The target is the molybdopterin synthase sulfur carrier subunit from Dictyostelia.

Target sequence: MSTTDTTTDKPNTIEIKCLLFAKVKEMILGEHSKDDSVIVNLPANKCTTHQLISELKLKYPNISNLLDVCMVAVNLEYIDRSNDLEIKKRDEVAIIPPVSGG

Starting minibinder sequence: SSLKEIAEKIMEVLQVLLNSDDDDSSDAKAELKRLLREFIRKADGDDEIVVQLIQLLLMFLKGKPPSPDDIAKIMPVIEELIKQAQ

Computed backbone of the complex, before any changes:
């Protein structure tokens, strides 16, 4: 680890806002939360969609299987989960679980 | 704007997309994306019909040319959401 933290003009991490829905929102934020998002810090040199999911699985291992079946959208554009796409600092990422009916 | 008003505006943009060529389609998709972002901020993300609408609109906005069949899938979901918001 080059530096442990905090110290320079250019941070080692990028804060990514993740919008959460339905069961994912409930499991991460709780049933009564007024919030609809969580901030995930990603390494600046690995700020990607696969790294984002990996960090969420690490923080919330009880929803790892659910995260595998979620739709992911970057700036409201649905992505192919098999592709590992760069996320930029101002991007919003949505994590949307499958719906049961419809 | 209320959630009902936003959903009504989304319906209007979808009608424009049904009746337009590619030039108008670009402006209408940009407006739809703006409305979807506003909808997400106001909607209850725990509501299954809300999540269904969001998923359908995201799939619709993914780089594909719009089709009447895709819009036909979305319209009943929006109509039901507007009815429930009464």
């Amino acid at each position: 680890m080059s530096t442990t933290d905090t110290t320079t003009d250019k941070p080692n991490t990028i804060e990514i806002k993740c919008l959460l829905f339905a069961k994912v929102k409930e499991m991460i934020l709780g049933e009564h939360s007024k919030d609809d998002s969580v901030i995930v810090n990603l390494p600046a040199n690995k700020c990607t969609t696969h790294q984002l999911i990996s960090e969420l699985k690490l923080k919330y291992p009880n929803i790892s299987n659910l995260l595998d079946v979620c739709m992911v959208a970057v700036n409201l554009e649905y992505i192919d989960r098999s592709n590992d796409l760069e996320i930029k600092k101002r991007d919003e990422v949505a994590i949307i679980p499958p719906v049961s009916g419809g | 704007s209320s959630l009902k008003e936003i959903a009504e505006k989304i319906m209007e943009v979808l009608q424009v997309l049904l009746n337009s060529d590619d030039d108008d389609s670009s402006d209408a998709k940009a407006e739809l994306k703006r409305l979807l972002r506003e909808f997400i901020r106001k909607a209850d993300g725990d509501d299954e019909i809300v999540v269904q609408l969001i998923q359908l609109l995201l799939m619709f906005l993914k780089g594909k040319p719009p089709s009447p069949d895709d819009i036909a899938k979305i319209m009943p979901v929006i109509e039901e959401l507007i009815k429930q918001a009464q």

All structures and binding outcomes are computed predictions rather than measurements.

## Candidate 1

The predicted affinity of the G45V+L61Y variant falls far behind that of the starting sequence, which remains the working design. No reliable complex is obtained. Originally, binder loop residue Gly45 forms a backbone hydrogen bond with target Ala22, and Leu61 in helix 3 grazes target Leu76. Valine may restrict the loop, or tyrosine may be too bulky.

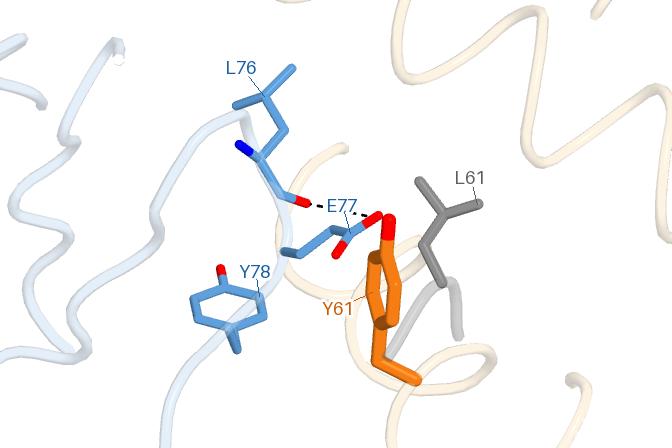
L61Y beside target Leu76, Glu77 and Tyr78, with the old side chain gray, the new one orange and target residues blue. Throughout, dashed lines are the polar contacts of just the one model drawn; only those that persist from model to model count as bonds in the text.

## Candidate 2

Here K33Y+E48Q+M59K sharply lowers predicted binding, leaving the binder's placement uncertain. In the working design, Lys33 in helix 2 hydrogen-bonds to the target's Asn75 backbone and pairs with its Glu77, a salt bridge tyrosine cannot make. The helix 3 changes may also matter, since Glu48 skims target Val99 and Ser100, and Met59 rests against target Met71 and Tyr78.

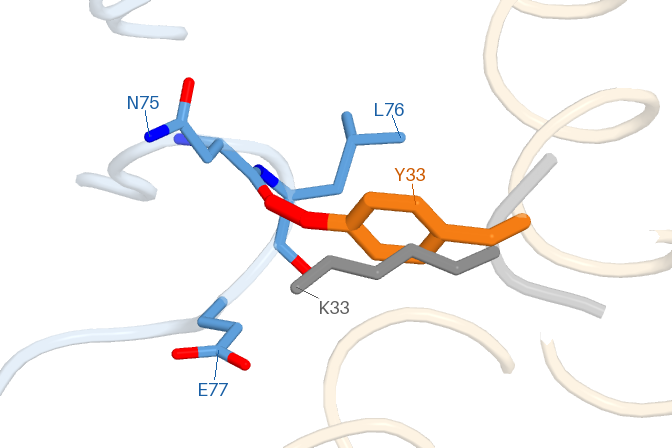
K33Y with target Asn75, Leu76 and Glu77.

## Candidate 3

With S26D+M59R, the binder is predicted to hold the target more tightly than the working design does, and both changes are carried forward. Binder position 26, in helix 2, has no lasting contact before or after. Arg59 retains methionine's packing against target Met71 and Tyr78, plausibly because its long chain and flat guanidinium group suit that surface. These unchanged contacts do not explain the gain.

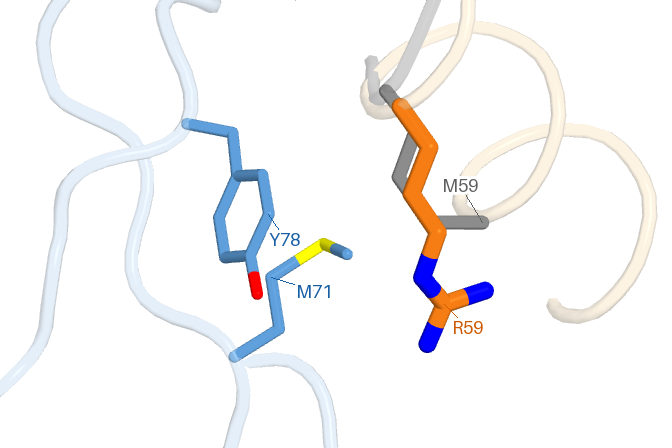
M59R with target Met71 and Tyr78.

## Candidate 4

Our model suggests that L61R+K62H severely hinders recognition of the target, and it yields no dependable complex. In the working design, Lys62 in helix 3 lies against target Tyr78 and hydrogen-bonds to its backbone, while Leu61 now lacks a persistent contact. Histidine might disturb the former interactions, or a charge at position 61 might upset the binder's own packing.

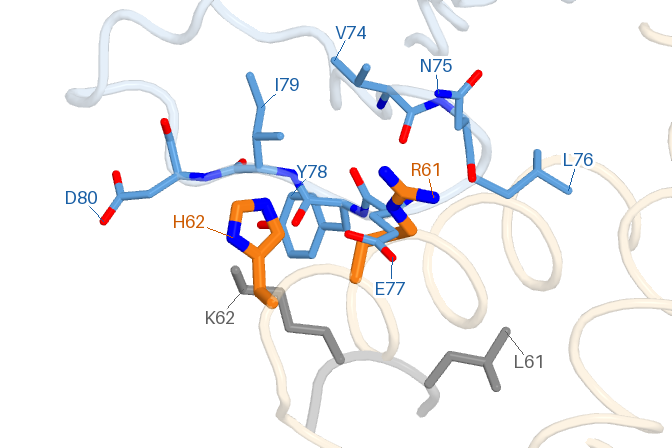
L61R+K62H laid onto the earlier design's pose, with target residues Val74 through Asp80.

## Candidate 5

The binder with L3M+E48L+K62H roughly matches the working design in predicted binding and is not adopted. His62 preserves both interactions with target Tyr78, which points to Arg61 as the likelier problem in candidate 4. Met3 in helix 1 stays off the interface, and Leu48 only brushes target Ala22 and Val99. Elsewhere, binder Lys33 loses its hydrogen bond to target Asn75, and binder Ile40 its packing against target Phe21.

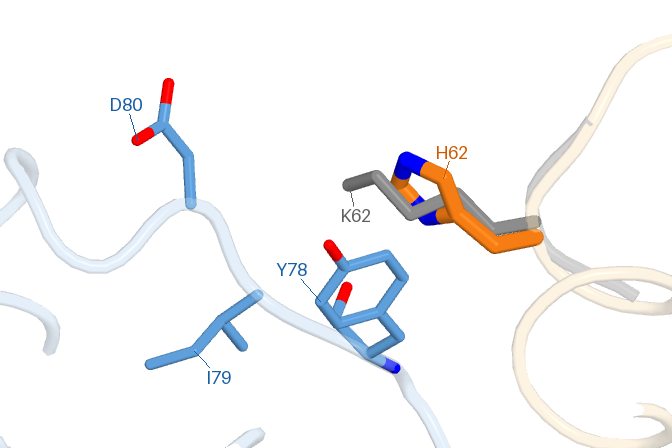
K62H with target Tyr78, Ile79 and Asp80.

## Candidate 6

The computed affinity of the K33R+E48D variant comes out about even with the working design, which is retained. Arg33 exchanges lysine's contacts, including the salt bridge to target Glu77, for a hydrogen bond to the target's Leu76 backbone. Asp48 remains peripheral, near target Val99 and Ser100. The salt bridge thus appears replaceable by another polar contact.

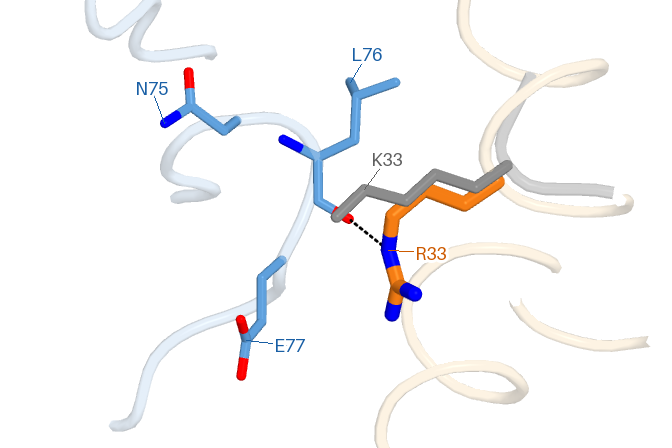
K33R with target Asn75, Leu76 and Glu77.

## Candidate 7

Here L58V+R59K greatly lowers predicted binding, and no convincing bound arrangement emerges. Binder Leu58 in helix 3 normally covers the hydrophobic patch of target Met71, Ala73 and Leu76, which the shorter valine may not reach. Lysine at position 59, also present in candidate 2, may fit target Met71 and Tyr78 less well than arginine, but neither candidate isolates it.

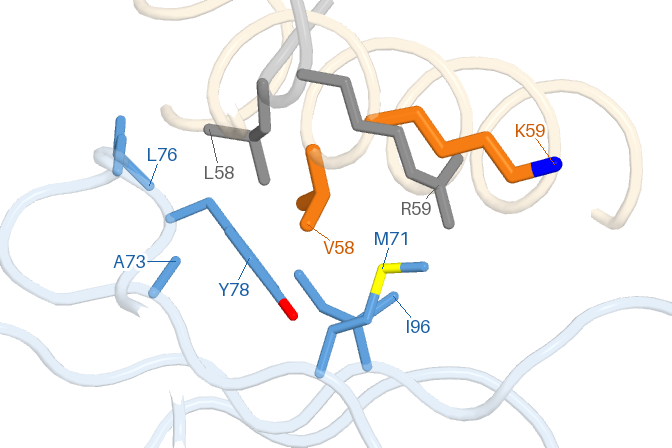
L58V+R59K with target Met71, Ala73, Leu76, Tyr78 and Ile96.

## Candidate 8

The changes I54D+L58M give a binder expected to be far looser than the working design. It cannot be placed with confidence. Binder Ile54 in helix 3 ordinarily sits against target Phe21, where burying a charged aspartate would probably be costly. Methionine keeps position 58 hydrophobic, but its separate effect is unknown.

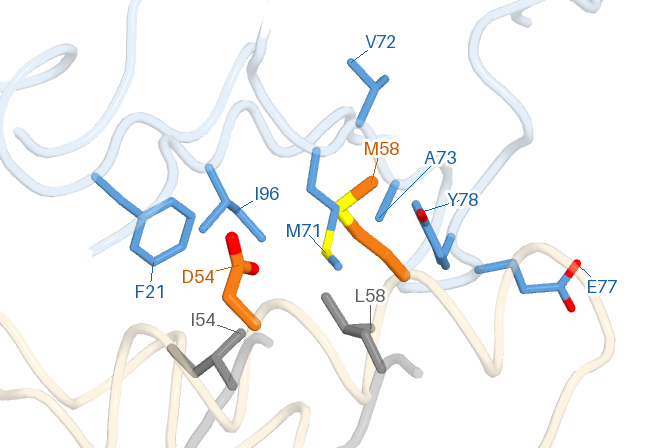
I54D+L58M laid onto the earlier design's pose, with target residues including Phe21, Met71, Ala73 and Ile96.

## Candidate 9

Our model suggests that I40P+K62R strongly impairs recognition, with no trustworthy complex. Binder Ile40 meets target Phe21 from within helix 2, and proline, lacking a backbone amide hydrogen, probably distorts that helix. Whether Arg62 could keep lysine's contacts with target Tyr78 is unresolved.

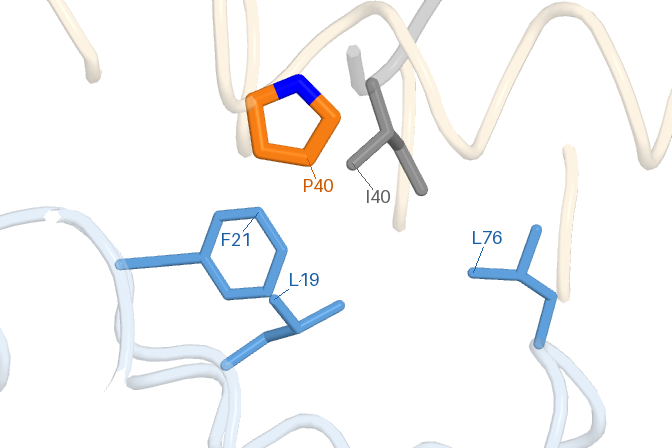
I40P with target Leu19, Phe21 and Leu76.

## Candidate 10

The binder with L3M+D46S+K62H is predicted to outbind the working design and replaces it. In the loop, Asp46 gives up packing and a salt bridge with target Lys25, and Ser46 only grazes that residue and target Ala22. Met3 stays off the interface, His62 keeps its contacts with target Tyr78, and binder Arg59 gains a hydrogen bond to that tyrosine. Candidate 5 shares L3M+K62H, so the difference presumably lies in adding Ser46, retaining Glu48, or both.

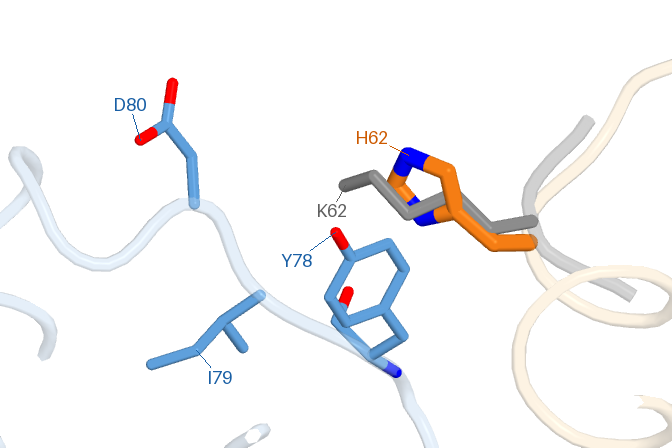
K62H with target Tyr78, Ile79 and Asp80.

## Candidate 11

The modeled affinity of the L17M+G63A variant comes out ahead, and both changes enter the working design. Neither position 17 in helix 1 nor position 63 in a loop touches the target consistently, before or after, and binder Arg59 loses its new hydrogen bond. The contacts do not account for the improvement, which might arise within the binder's fold.

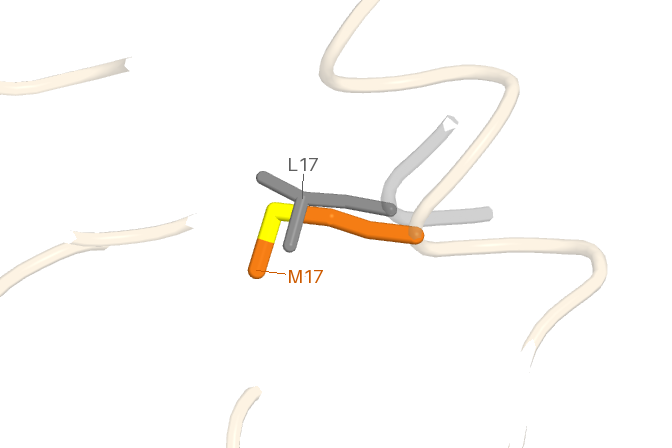
L17M, with no target residue close enough to be drawn.

## Candidate 12

Here A43M+G45S+L61R lowers predicted binding steeply, and the binding geometry is undefined. Of the replaced residues, only Gly45 engages the target, through its backbone bond to target Ala22. Serine, like valine earlier, may disfavor the loop shape this requires. However, Arg61 is already suspect, and Met43 alters the same loop.

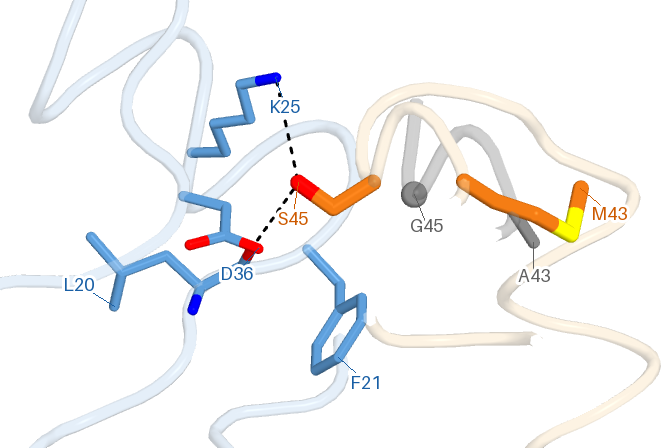
A43M+G45S with target Leu20, Phe21, Lys25 and Asp36.

## Candidate 13

With V51M+R59L, the binder is expected to be much looser than the working design. In helix 3, Val51 contacts target Phe21 and Val99, whereas Met51 contacts Phe21 and Ala22. Leu59 keeps target Tyr78 but loses Met71. Binder Leu58 also shifts from target Met71 to Tyr78, and binder Lys33 and Leu36 no longer pack against target Leu76. The new side chains apparently unsettle the wider fit despite being hydrophobic.

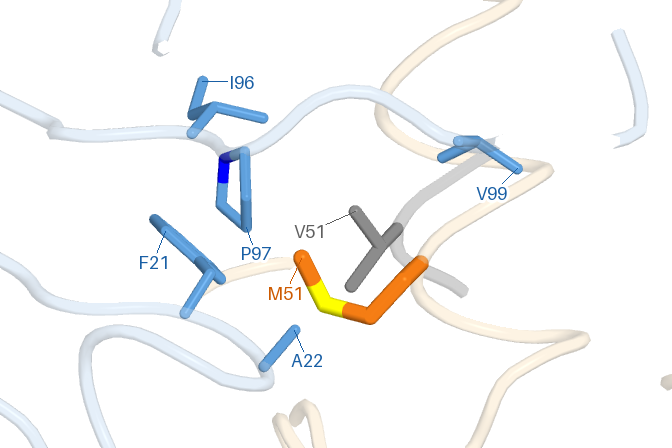
V51M with target Phe21, Ala22, Ile96, Pro97 and Val99.

## Candidate 14

Our model suggests that R37K+H62L greatly hinders recognition, and no credible complex results. In the working design, Arg37 in helix 2 leans on target Leu76. Lysine may cover it less well, and Leu62 lacks a polar side chain to reproduce histidine's hydrogen bond to the target's Tyr78 backbone. Either loss could contribute.

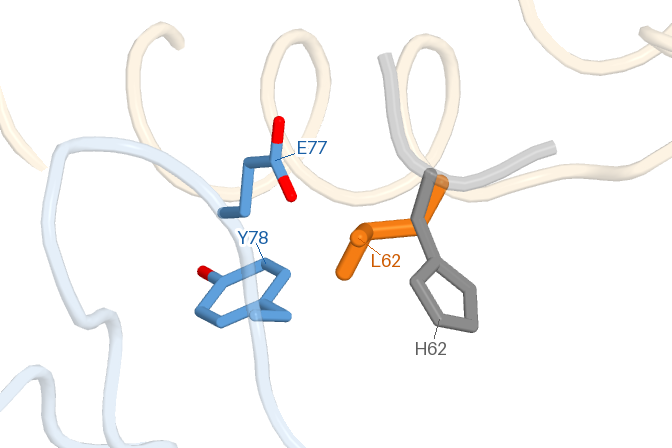
H62L with target Glu77 and Tyr78.

## Candidate 15

The binder with Q52A+L61R+A72E is predicted to underperform the working design by a wide margin, with no well-defined placement. Beforehand, Gln52 in helix 3 only skims target Val99, while Leu61 and helix 4 residue Ala72 have no stable target contact. Lost contacts explain little, but the recurrence of Arg61 suggests that it is poorly tolerated.

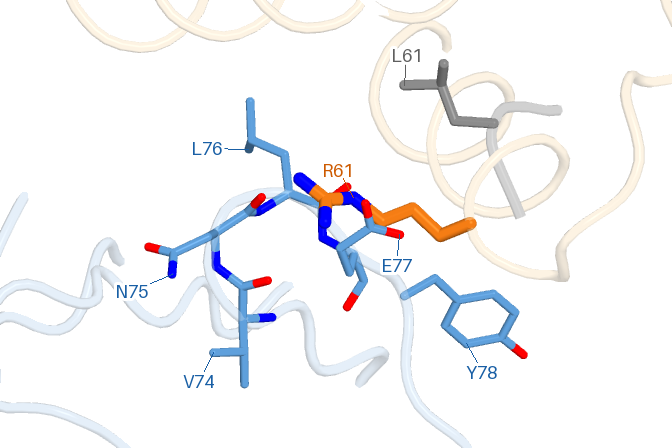
L61R laid onto the earlier design's pose, with target residues Val74 through Tyr78.

## Candidate 16

The predicted affinity of the A43M+E80R variant comes out behind the working design. Unlike alanine, Met43 reaches target Phe21, while position 80 in helix 4 stays off the interface. An added hydrophobic contact therefore does not ensure a gain. Methionine might crowd the packing around Phe21, or the charge reversal might act indirectly.

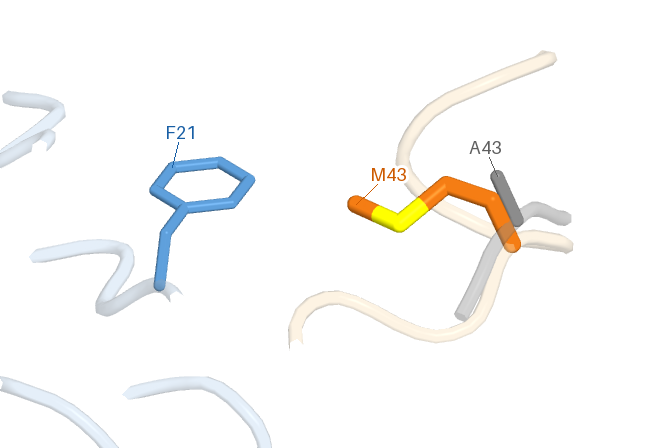
A43M with target Phe21.

## Candidate 17

Here E5T+I49V+L61R drastically lowers predicted binding, leaving no reliable complex. Neither Glu5 in helix 1 nor Ile49 and Leu61 in helix 3 steadily contact the target in the working design. Every candidate carrying Arg61 fares similarly, which implicates it, although it is never tested alone.

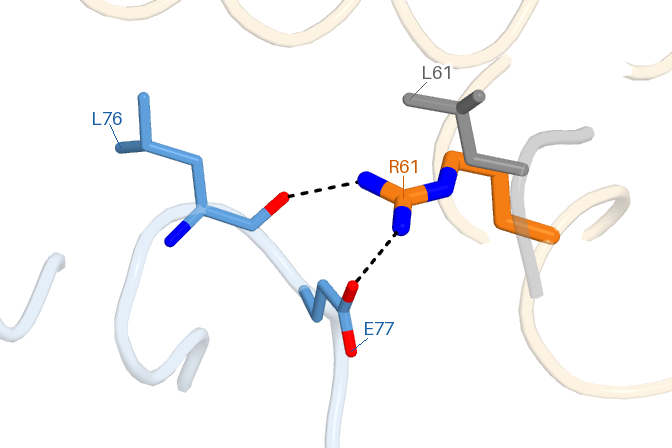
L61R with target Leu76 and Glu77.

## Final design and target preferences

The best design is candidate 11, which carries L3M+L17M+S26D+D46S+M59R+K62H+G63A. It is predicted to bind far better than the starting design, with a confidently modeled interface.

Final sequence: SSMKEIAEKIMEVLQVMLNSDDDDSDDAKAELKRLLREFIRKADGSDEIVVQLIQLLLRFLHAKPPSPDDIAKIMPVIEELIKQAQ

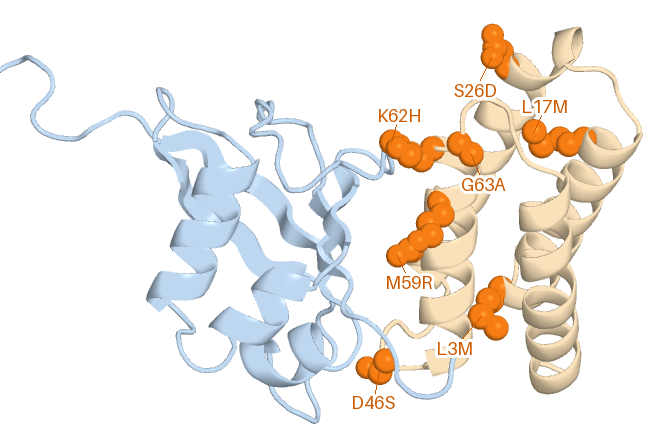
The final complex, with the target pale blue, the binder pale orange and side chains that differ from the start as orange spheres.

The predictions favor a hydrophobic face on binder helices 2 and 3. Ile40, Val51 and Ile54 meet target Phe21, Leu36 and the side chain of Arg37 cover target Leu76, and Leu58 spans target Met71, Ala73 and Leu76. Position 59 suits arginine or methionine, both of which reach target Met71 and Tyr78.

Around this face, the predictions favor hydrogen bonds to the target's backbone: from Gly45 to Ala22, from Gln55 to Pro97, from histidine or lysine at position 62 to Tyr78, and from lysine or arginine at position 33 to Asn75 or Leu76, respectively. Peripheral binder position 48 appears tolerant.

The predictions argue against replacing binder Gly45 or Leu61, placing proline in helix 2, putting a charge at position 54, shortening Leu58, enlarging Val51, or using tyrosine at 33, lysine or leucine at 59, or leucine at 62. Each of these cautions is inferred from changes made in combination.